The target is the Antitoxin VbhA domain-containing protein from Paracoccus.

Target sequence: MSIPTLSAFTDDQLREAYAFQVRQGYRGDMGRTAAAMALLEDDGTIADDDMIERLAAEIGRAVEESGAHD

Starting minibinder sequence: QRRRRRRRLRLLLLALFDRALKAARRALRNGVPPEEVREALVDIITAATSEPEDIEEFTENIDNFIRVWEEEQRQ

Predicted structure:
Amino acid sequence: MSIPTLSAFTDDQLREAYAFQVRQGYRGDMGRTAAAMALLEDDGTIADDDMIERLAAEIGRAVEESGAHD
Amino acid sequence: QRRRRRRRLRLLLLALFDRALKAARRALRNGVPPEEVREALVDIITAATSEPEDIEEFTENIDNFIRVWEEEQRQ
């Protein structure tokens, strides 16, 4: 992974990761962050703090773009 | 730097919390009362951090976790 890449995950993967965390009882920023951490851990990526926060932001974008507002 | 260290500590706390929630789900399924599970989760968080912002945020998520589980039992 030679770029600050969030392109490794499809929007569907991002949305599903968040939905799983919400079903576990997370909410808000903690849910997005937990989803980001889980995705990177499952991918085997050794993530730093910036990567986690950027992926959490991408999760927020993908959830918002789905058109299913909460 | 202090901000970077604080951010890292928060992420480590979240990782601990995620593991604690998995154990909490097992306890709930085994019949441990929700109020006892809540107290245990709060104890874990307050033992792991003294930052008021973190304690407040994680406690709100603990309360939501218990609420979600109790709602699932009604279904």
């Amino acid at each position: 992974m030679s770029i600050p890449t969030l392109s490794a995950f499809t929007d569907d993967q991002l949305r599903e990761a968040y939905a799983f965390q919400v079903r576990q009882g997370y909410r808000g920023d903690m849910g997005r962050t937990a989803a980001a951490m889980a995705l990177l851990e499952d991918d085997g990526t050794i993530a730093d703090d910036d990567m986690i926060e950027r992926l959490a932001a991408e999760i927020g974008r993908a959830v918002e773009e789905s058109g299913a507002h909460d | 730097q202090r901000r970077r260290r604080r951010r890292r500590l928060r992420l480590l706390l979240l990782a601990l919390f995620d593991r604690a929630l998995k154990a909490a789900r097992r306890a709930l399924r085994n019949g441990v009362p929700p109020e006892e599970v809540r107290e245990a989760l709060v104890d874990i968080i307050t033992a792991a951090t003294s930052e008021p912002e973190d304690i407040e945020e994680f406690t709100e998520n603990i309360d939501n976790f218990i609420r979600v589980w109790e709602e699932e039992q009604r279904q």

All structures and outcomes here are computed predictions, not measurements, and real binding may differ.

Does R10L, in the binder's first helix, undermine the starting design? Yes, it is predicted to. The substitution trades a positive charge for a hydrophobic side chain, but neither version can be placed reliably on the target, so contacts cannot explain the loss.

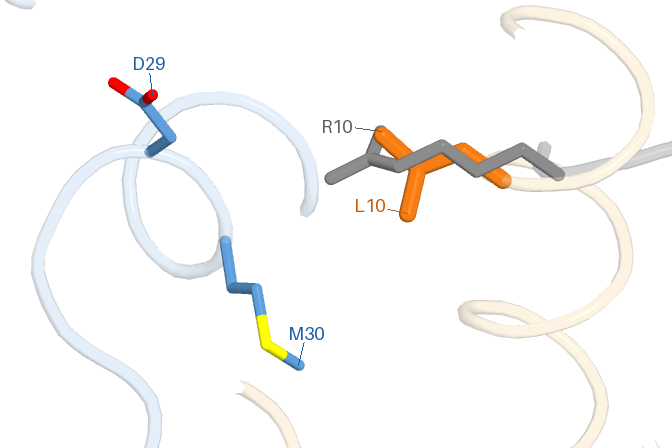
R10L is shown near target D29 and M30, with the old side chain gray, the new one orange and the target's residues blue. Dashes in these pictures mark polar contacts in a single prediction; the description keeps to bonds found in a majority of the models.

Can you tell whether R7I, R10L and A15M together compromise binding? They do, in the prediction. All three make the first helix more hydrophobic, yet the binder's position on the target remains uncertain, and the mutant is set aside.

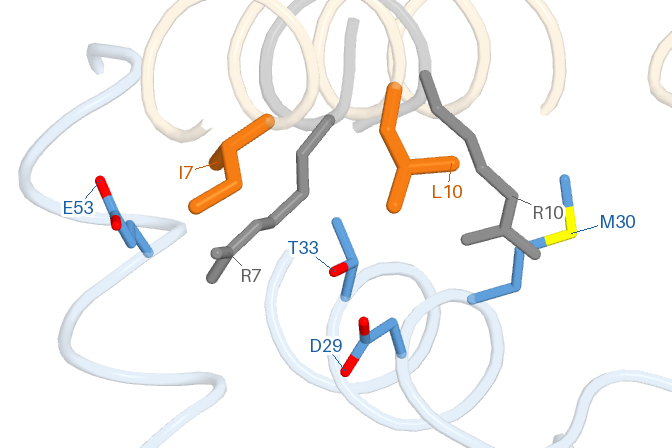
R7I and R10L appear with target D29, M30, T33 and E53, the old binder overlaid on the new pose.

Is the effect of R8V, L11R and L14H on predicted affinity positive, negative or null? Negative. The first helix loses one arginine and exchanges two leucines for polar side chains, with no dependable binding geometry to show which change matters.

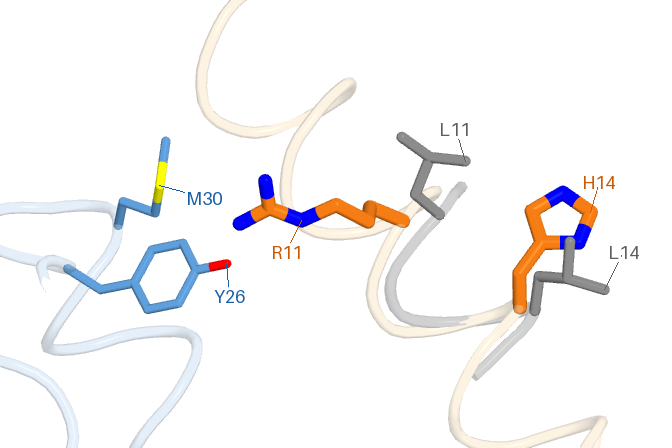
L14H and L11R appear with target Y26 and M30, the old binder overlaid on the new pose.

What is the verdict on F17V, N64G and E72S? Detrimental, as modelled. Each shortens a side chain, and glycine may loosen the third helix, though that is conjecture without a settled interface. The starting design stays.

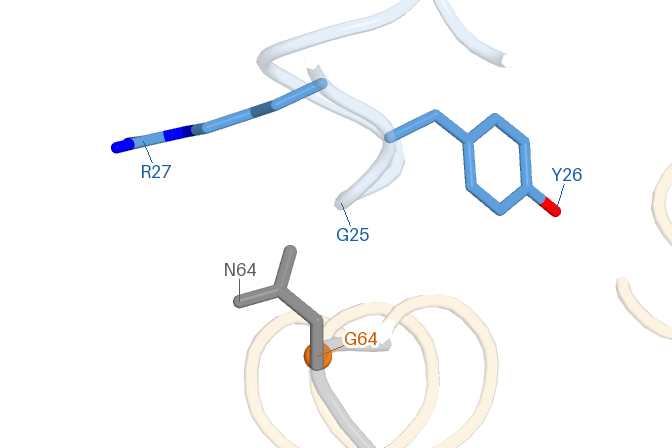
N64G is shown beside target G25, Y26 and R27.

Do L11Y, L14I and A15K, all in the first helix, undermine the starting design? No, they greatly improve its predicted binding, and all three are carried forward. The binder now has a defined position. Its Y11 lies against target T33, D49 and I52, its I14 nestles among target M30, T33, A34 and M37, and its K15 rests on target M37. A broad ring, a branched hydrocarbon and lysine's long stem plausibly suit this partly hydrophobic surface, but the credit cannot be divided among them.

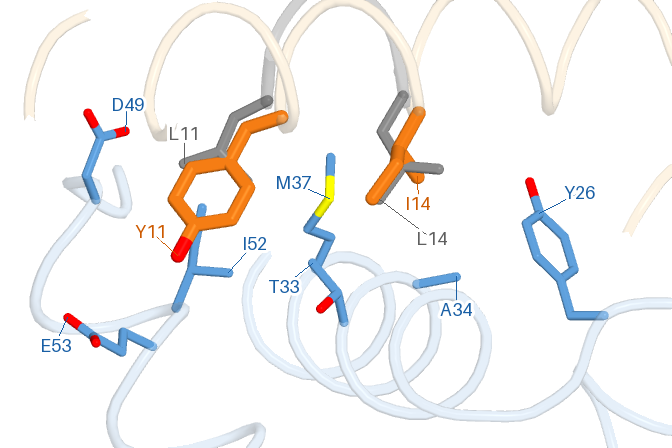
L14I and L11Y are shown among target Y26, T33, A34, M37, D49, I52 and E53.

Would you say I14V, D18E and F58L compromise binding? Yes, predicted binding suffers badly. In the best design so far, I14 and third-helix F58 both touch target M30, while binder D18 hydrogen-bonds to target Y26. Each substitution looks conservative, yet together they leave the binder without a reliable placement.

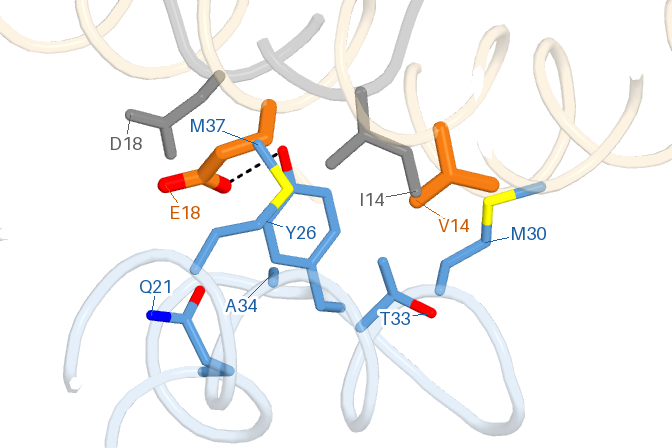
I14V and D18E are shown with target Q21, Y26, M30, T33, A34 and M37.

Does I14L alone raise predicted affinity, lower it or leave it unchanged? It lowers it sharply. Isoleucine fits against target M30, T33, A34 and M37, whereas restoring the original leucine makes the whole complex uncertain. The two side chains are the same size and similarly hydrophobic, so this patch appears to select for shape. I14 stays.

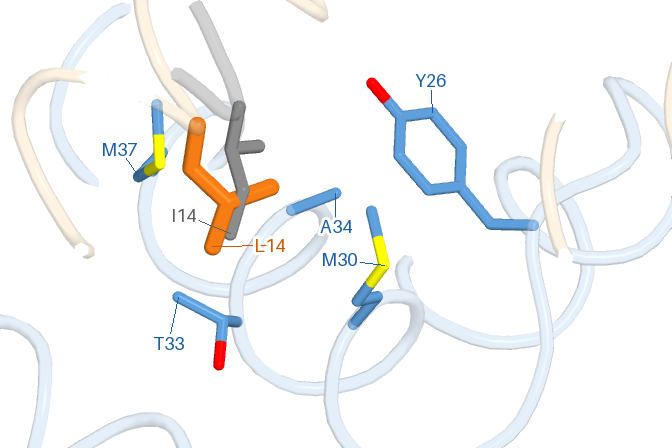
I14L is shown with target Y26, M30, T33, A34 and M37.

How would you judge R10F, Y11F and D54Y? Highly beneficial in the prediction, and this mutant becomes the best design so far. Binder position 10 gives up a salt bridge to target D29 and lays a ring against D29 and M30. Binder F11, lacking tyrosine's hydroxyl, keeps target T33, D49 and I52 and adds M37 and E53. Binder R3 also gains a salt bridge to target E53, while position 54, in the third helix, makes no lasting contact before or after. Broader nonpolar packing is a likely explanation, though no substitution is tested alone.

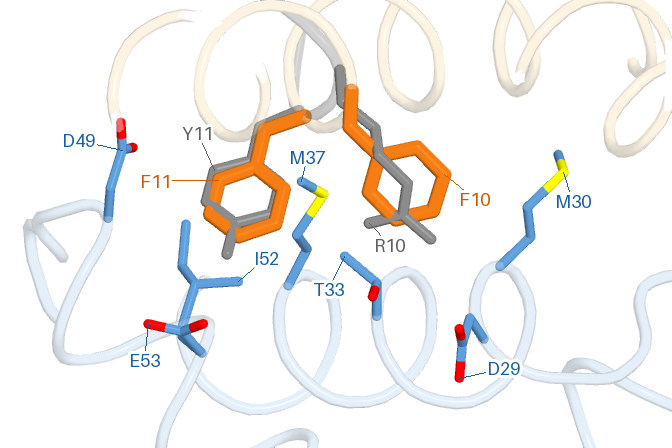
Y11F and R10F are shown with target D29, M30, T33, M37, D49, I52 and E53.

Do I14V, F17S and D18N undermine what the best design so far does well? Yes, severely, according to the prediction. The smaller V14 no longer reaches target M30. Binder S17 hydrogen-bonds to target Y26 where the ring had covered both Y26 and M30, and binder N18 only grazes target Y26 and A34. Binder R3 and R7 also lose salt bridges to target E53 and D50, respectively. New packing elsewhere apparently cannot compensate.

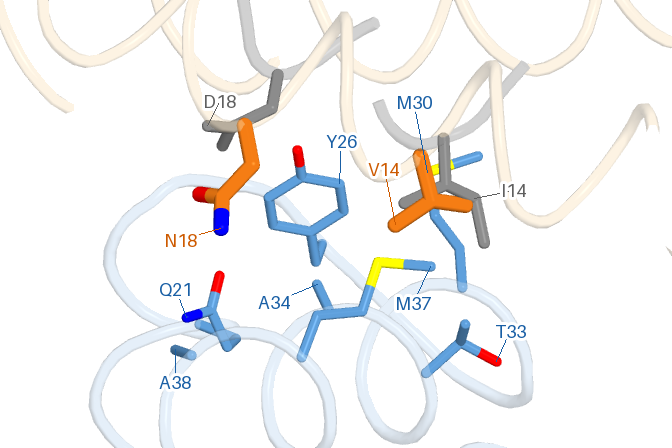
I14V and D18N are shown with target residues including Y26, M30, T33, A34 and M37.

Can you tell whether R25N compromises binding? It does, with a large predicted loss. From far along the first helix, arginine hydrogen-bonds to both the backbone and side chain of target Q24. Asparagine merely brushes that residue, probably because it is too short. The salt bridge from binder R3 to target E53 disappears too.

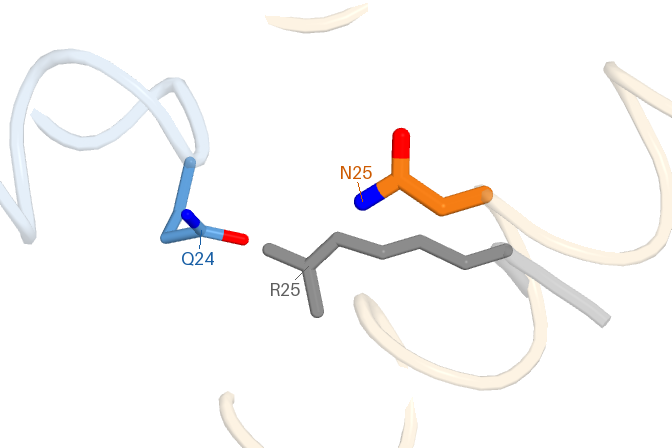
R25N is shown beside target Q24.

Is the effect of R7K on computed affinity positive, negative or null? Negative. Lysine keeps the salt bridges to target D50 and E53 and still leans on E53, but gives up arginine's packing against D49 and D50. Binder R3 again loses its bridge. Charge alone seems insufficient here, and arginine's broad, flat tip may cover this acidic patch better.

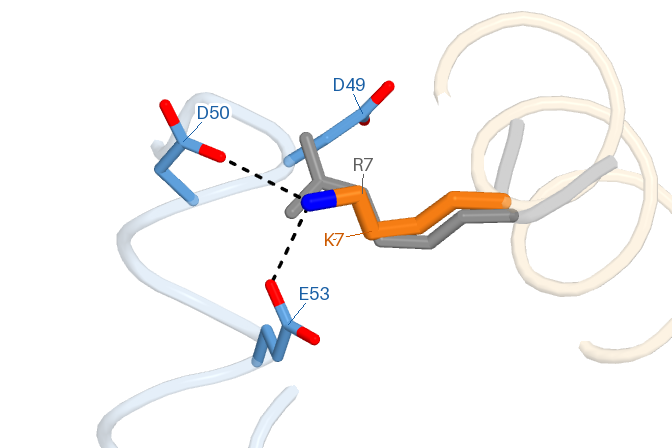
R7K is shown with target D49, D50 and E53.

What is the verdict on R3Y, near the start of the first helix? Strongly detrimental, as modelled. Arginine pairs with target E53, whereas tyrosine finds no steady partner, and binder R7 stops resting against target D49. This suggests that a positive charge helps hold this end of the helix by the acidic patch.

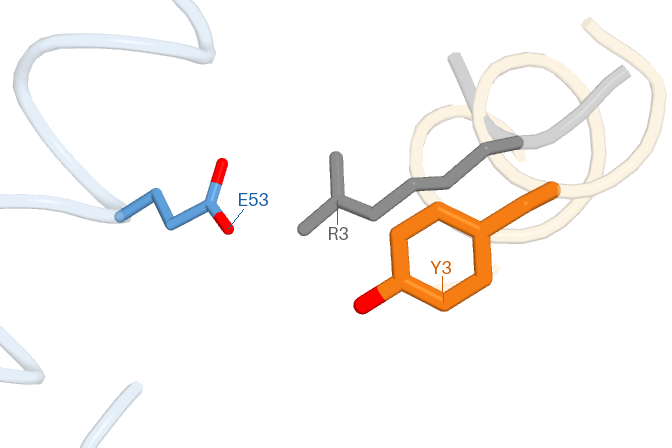
R3Y is shown with target E53.

Do F11H, D18S and N64F undermine the best design so far? Yes, predicted binding falls steeply. Binder H11 gains hydrogen bonds to target D49 and E53 but loses touch with T33, and binder S18 now meets target Y26 through a backbone hydrogen bond. In the third helix, N64 had bonded to the backbone of target G25 and lain against R27, while F64 simply sits against target V22 and G25. Salt bridges from binder R3 and R7 also break or shift, so no single cause stands out.

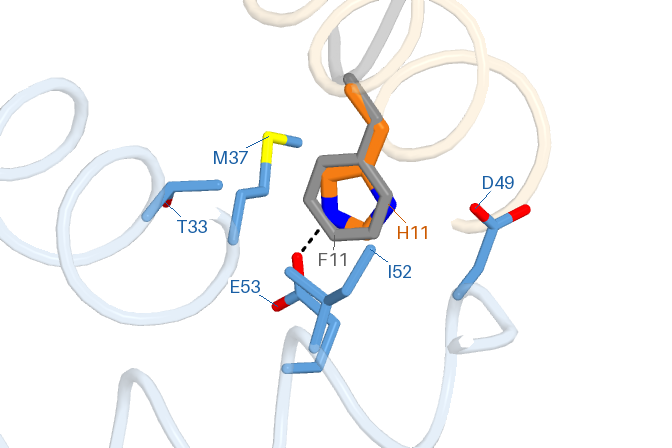
F11H is shown among target T33, M37, D49, I52 and E53.

Would you expect D18V to compromise binding? It does, heavily, in the prediction. Valine's side chain cannot replace aspartate's hydrogen bond to target Y26, and the binder no longer settles convincingly on the target. That polar contact may help align the hydrophobic residues nearby.

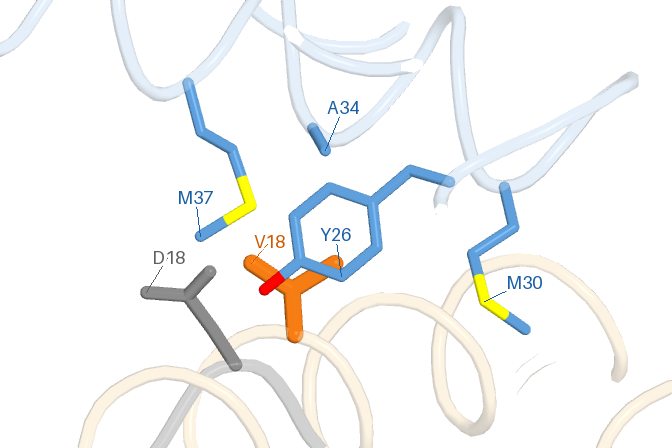
D18V is shown with target Y26, M30, A34 and M37.

Does F65L, in the third helix, move predicted affinity up, down or not at all? Far down. Both side chains only skim target Q24 and G25, so their direct contacts do not explain it. Binder I14 does lose contact with target M30, hinting that F65 supports the interface through the binder's own fold.

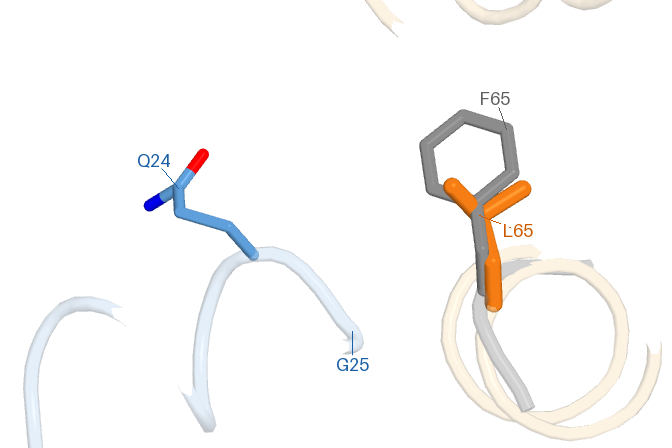
F65L is shown near target Q24 and G25.

How would you judge I14M, R25H and N61Y? Very detrimental to predicted binding. Binder M14 touches the same target residues as isoleucine, but H25 loses the hydrogen bonds to target Q24. In the third helix, N61 had bonded to the backbone of target R27 and touched M30, whereas Y61 leans on target Y26. Binder D18 also ends up near the like charge of target E41, although binder K22 pairs with that glutamate, and binder R3 and R7 lose contacts. The missing hydrogen bonds are a plausible cause, leaving methionine's own effect unknown.

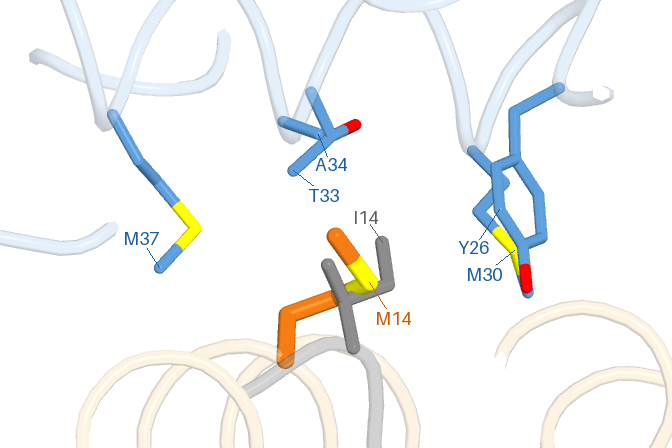
I14M is shown with target Y26, M30, T33, A34 and M37.

Does F17Y undermine what the best design so far does well? No, it is predicted to build on it, and the substitution is kept. Tyrosine lies against target Y26 and M30 just as phenylalanine does. It preserves the ring and adds a hydroxyl, but the contacts do not reveal why that helps.

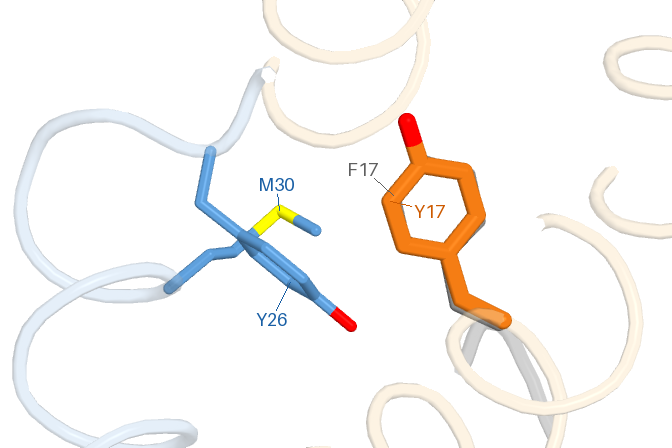
F17Y is shown beside target Y26 and M30.

The best design overall carries R10F, L11F, L14I, A15K, F17Y and D54Y, and is predicted to bind far better than the start.

Its sequence: QRRRRRRRLFFLLIKLYDRALKAARRALRNGVPPEEVREALVDIITAATSEPEYIEEFTENIDNFIRVWEEEQRQ

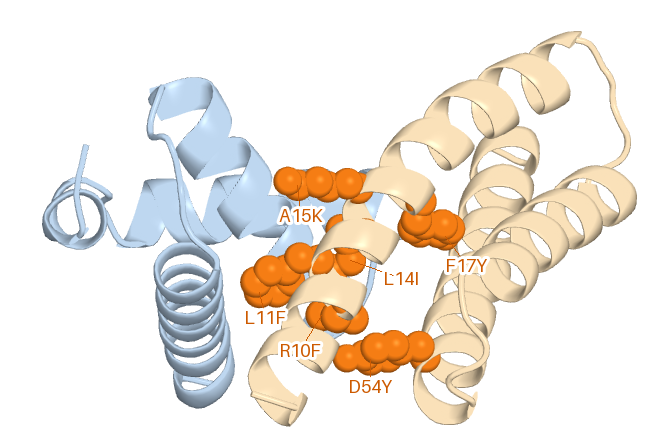
The whole final complex is shown with the target pale blue, the binder pale orange and the side chains that differ from the start as orange spheres.

What does this target want from a binder? The predictions favor a first helix with a closely fitted hydrophobic face. At its center, isoleucine at binder position 14 meets target M30, T33, A34 and M37. Aromatic rings flank it: F10 by target D29, M30 and T33, F11 by target M37 and I52, and Y17 by target Y26 and M30. Binder K15, L21 and F58 extend the packing.

Around that face, the predictions favor specific polar partners. Binder R7 and R8 pair with the acidic patch of target D49, D50 and E53, and arginine is preferred to tyrosine at position 3, although its salt bridge comes and goes. Binder D18 hydrogen-bonds to target Y26, the long R25 reaches target Q24, and N61 and N64 hold the target's loop backbone at R27 and G25.

The predictions argue against removing the hydrogen bonds at binder positions 18 and 25, and against assuming that similar side chains are interchangeable. I14L, R7K and F65L each preserve charge or hydrophobic character, yet each lowers predicted affinity.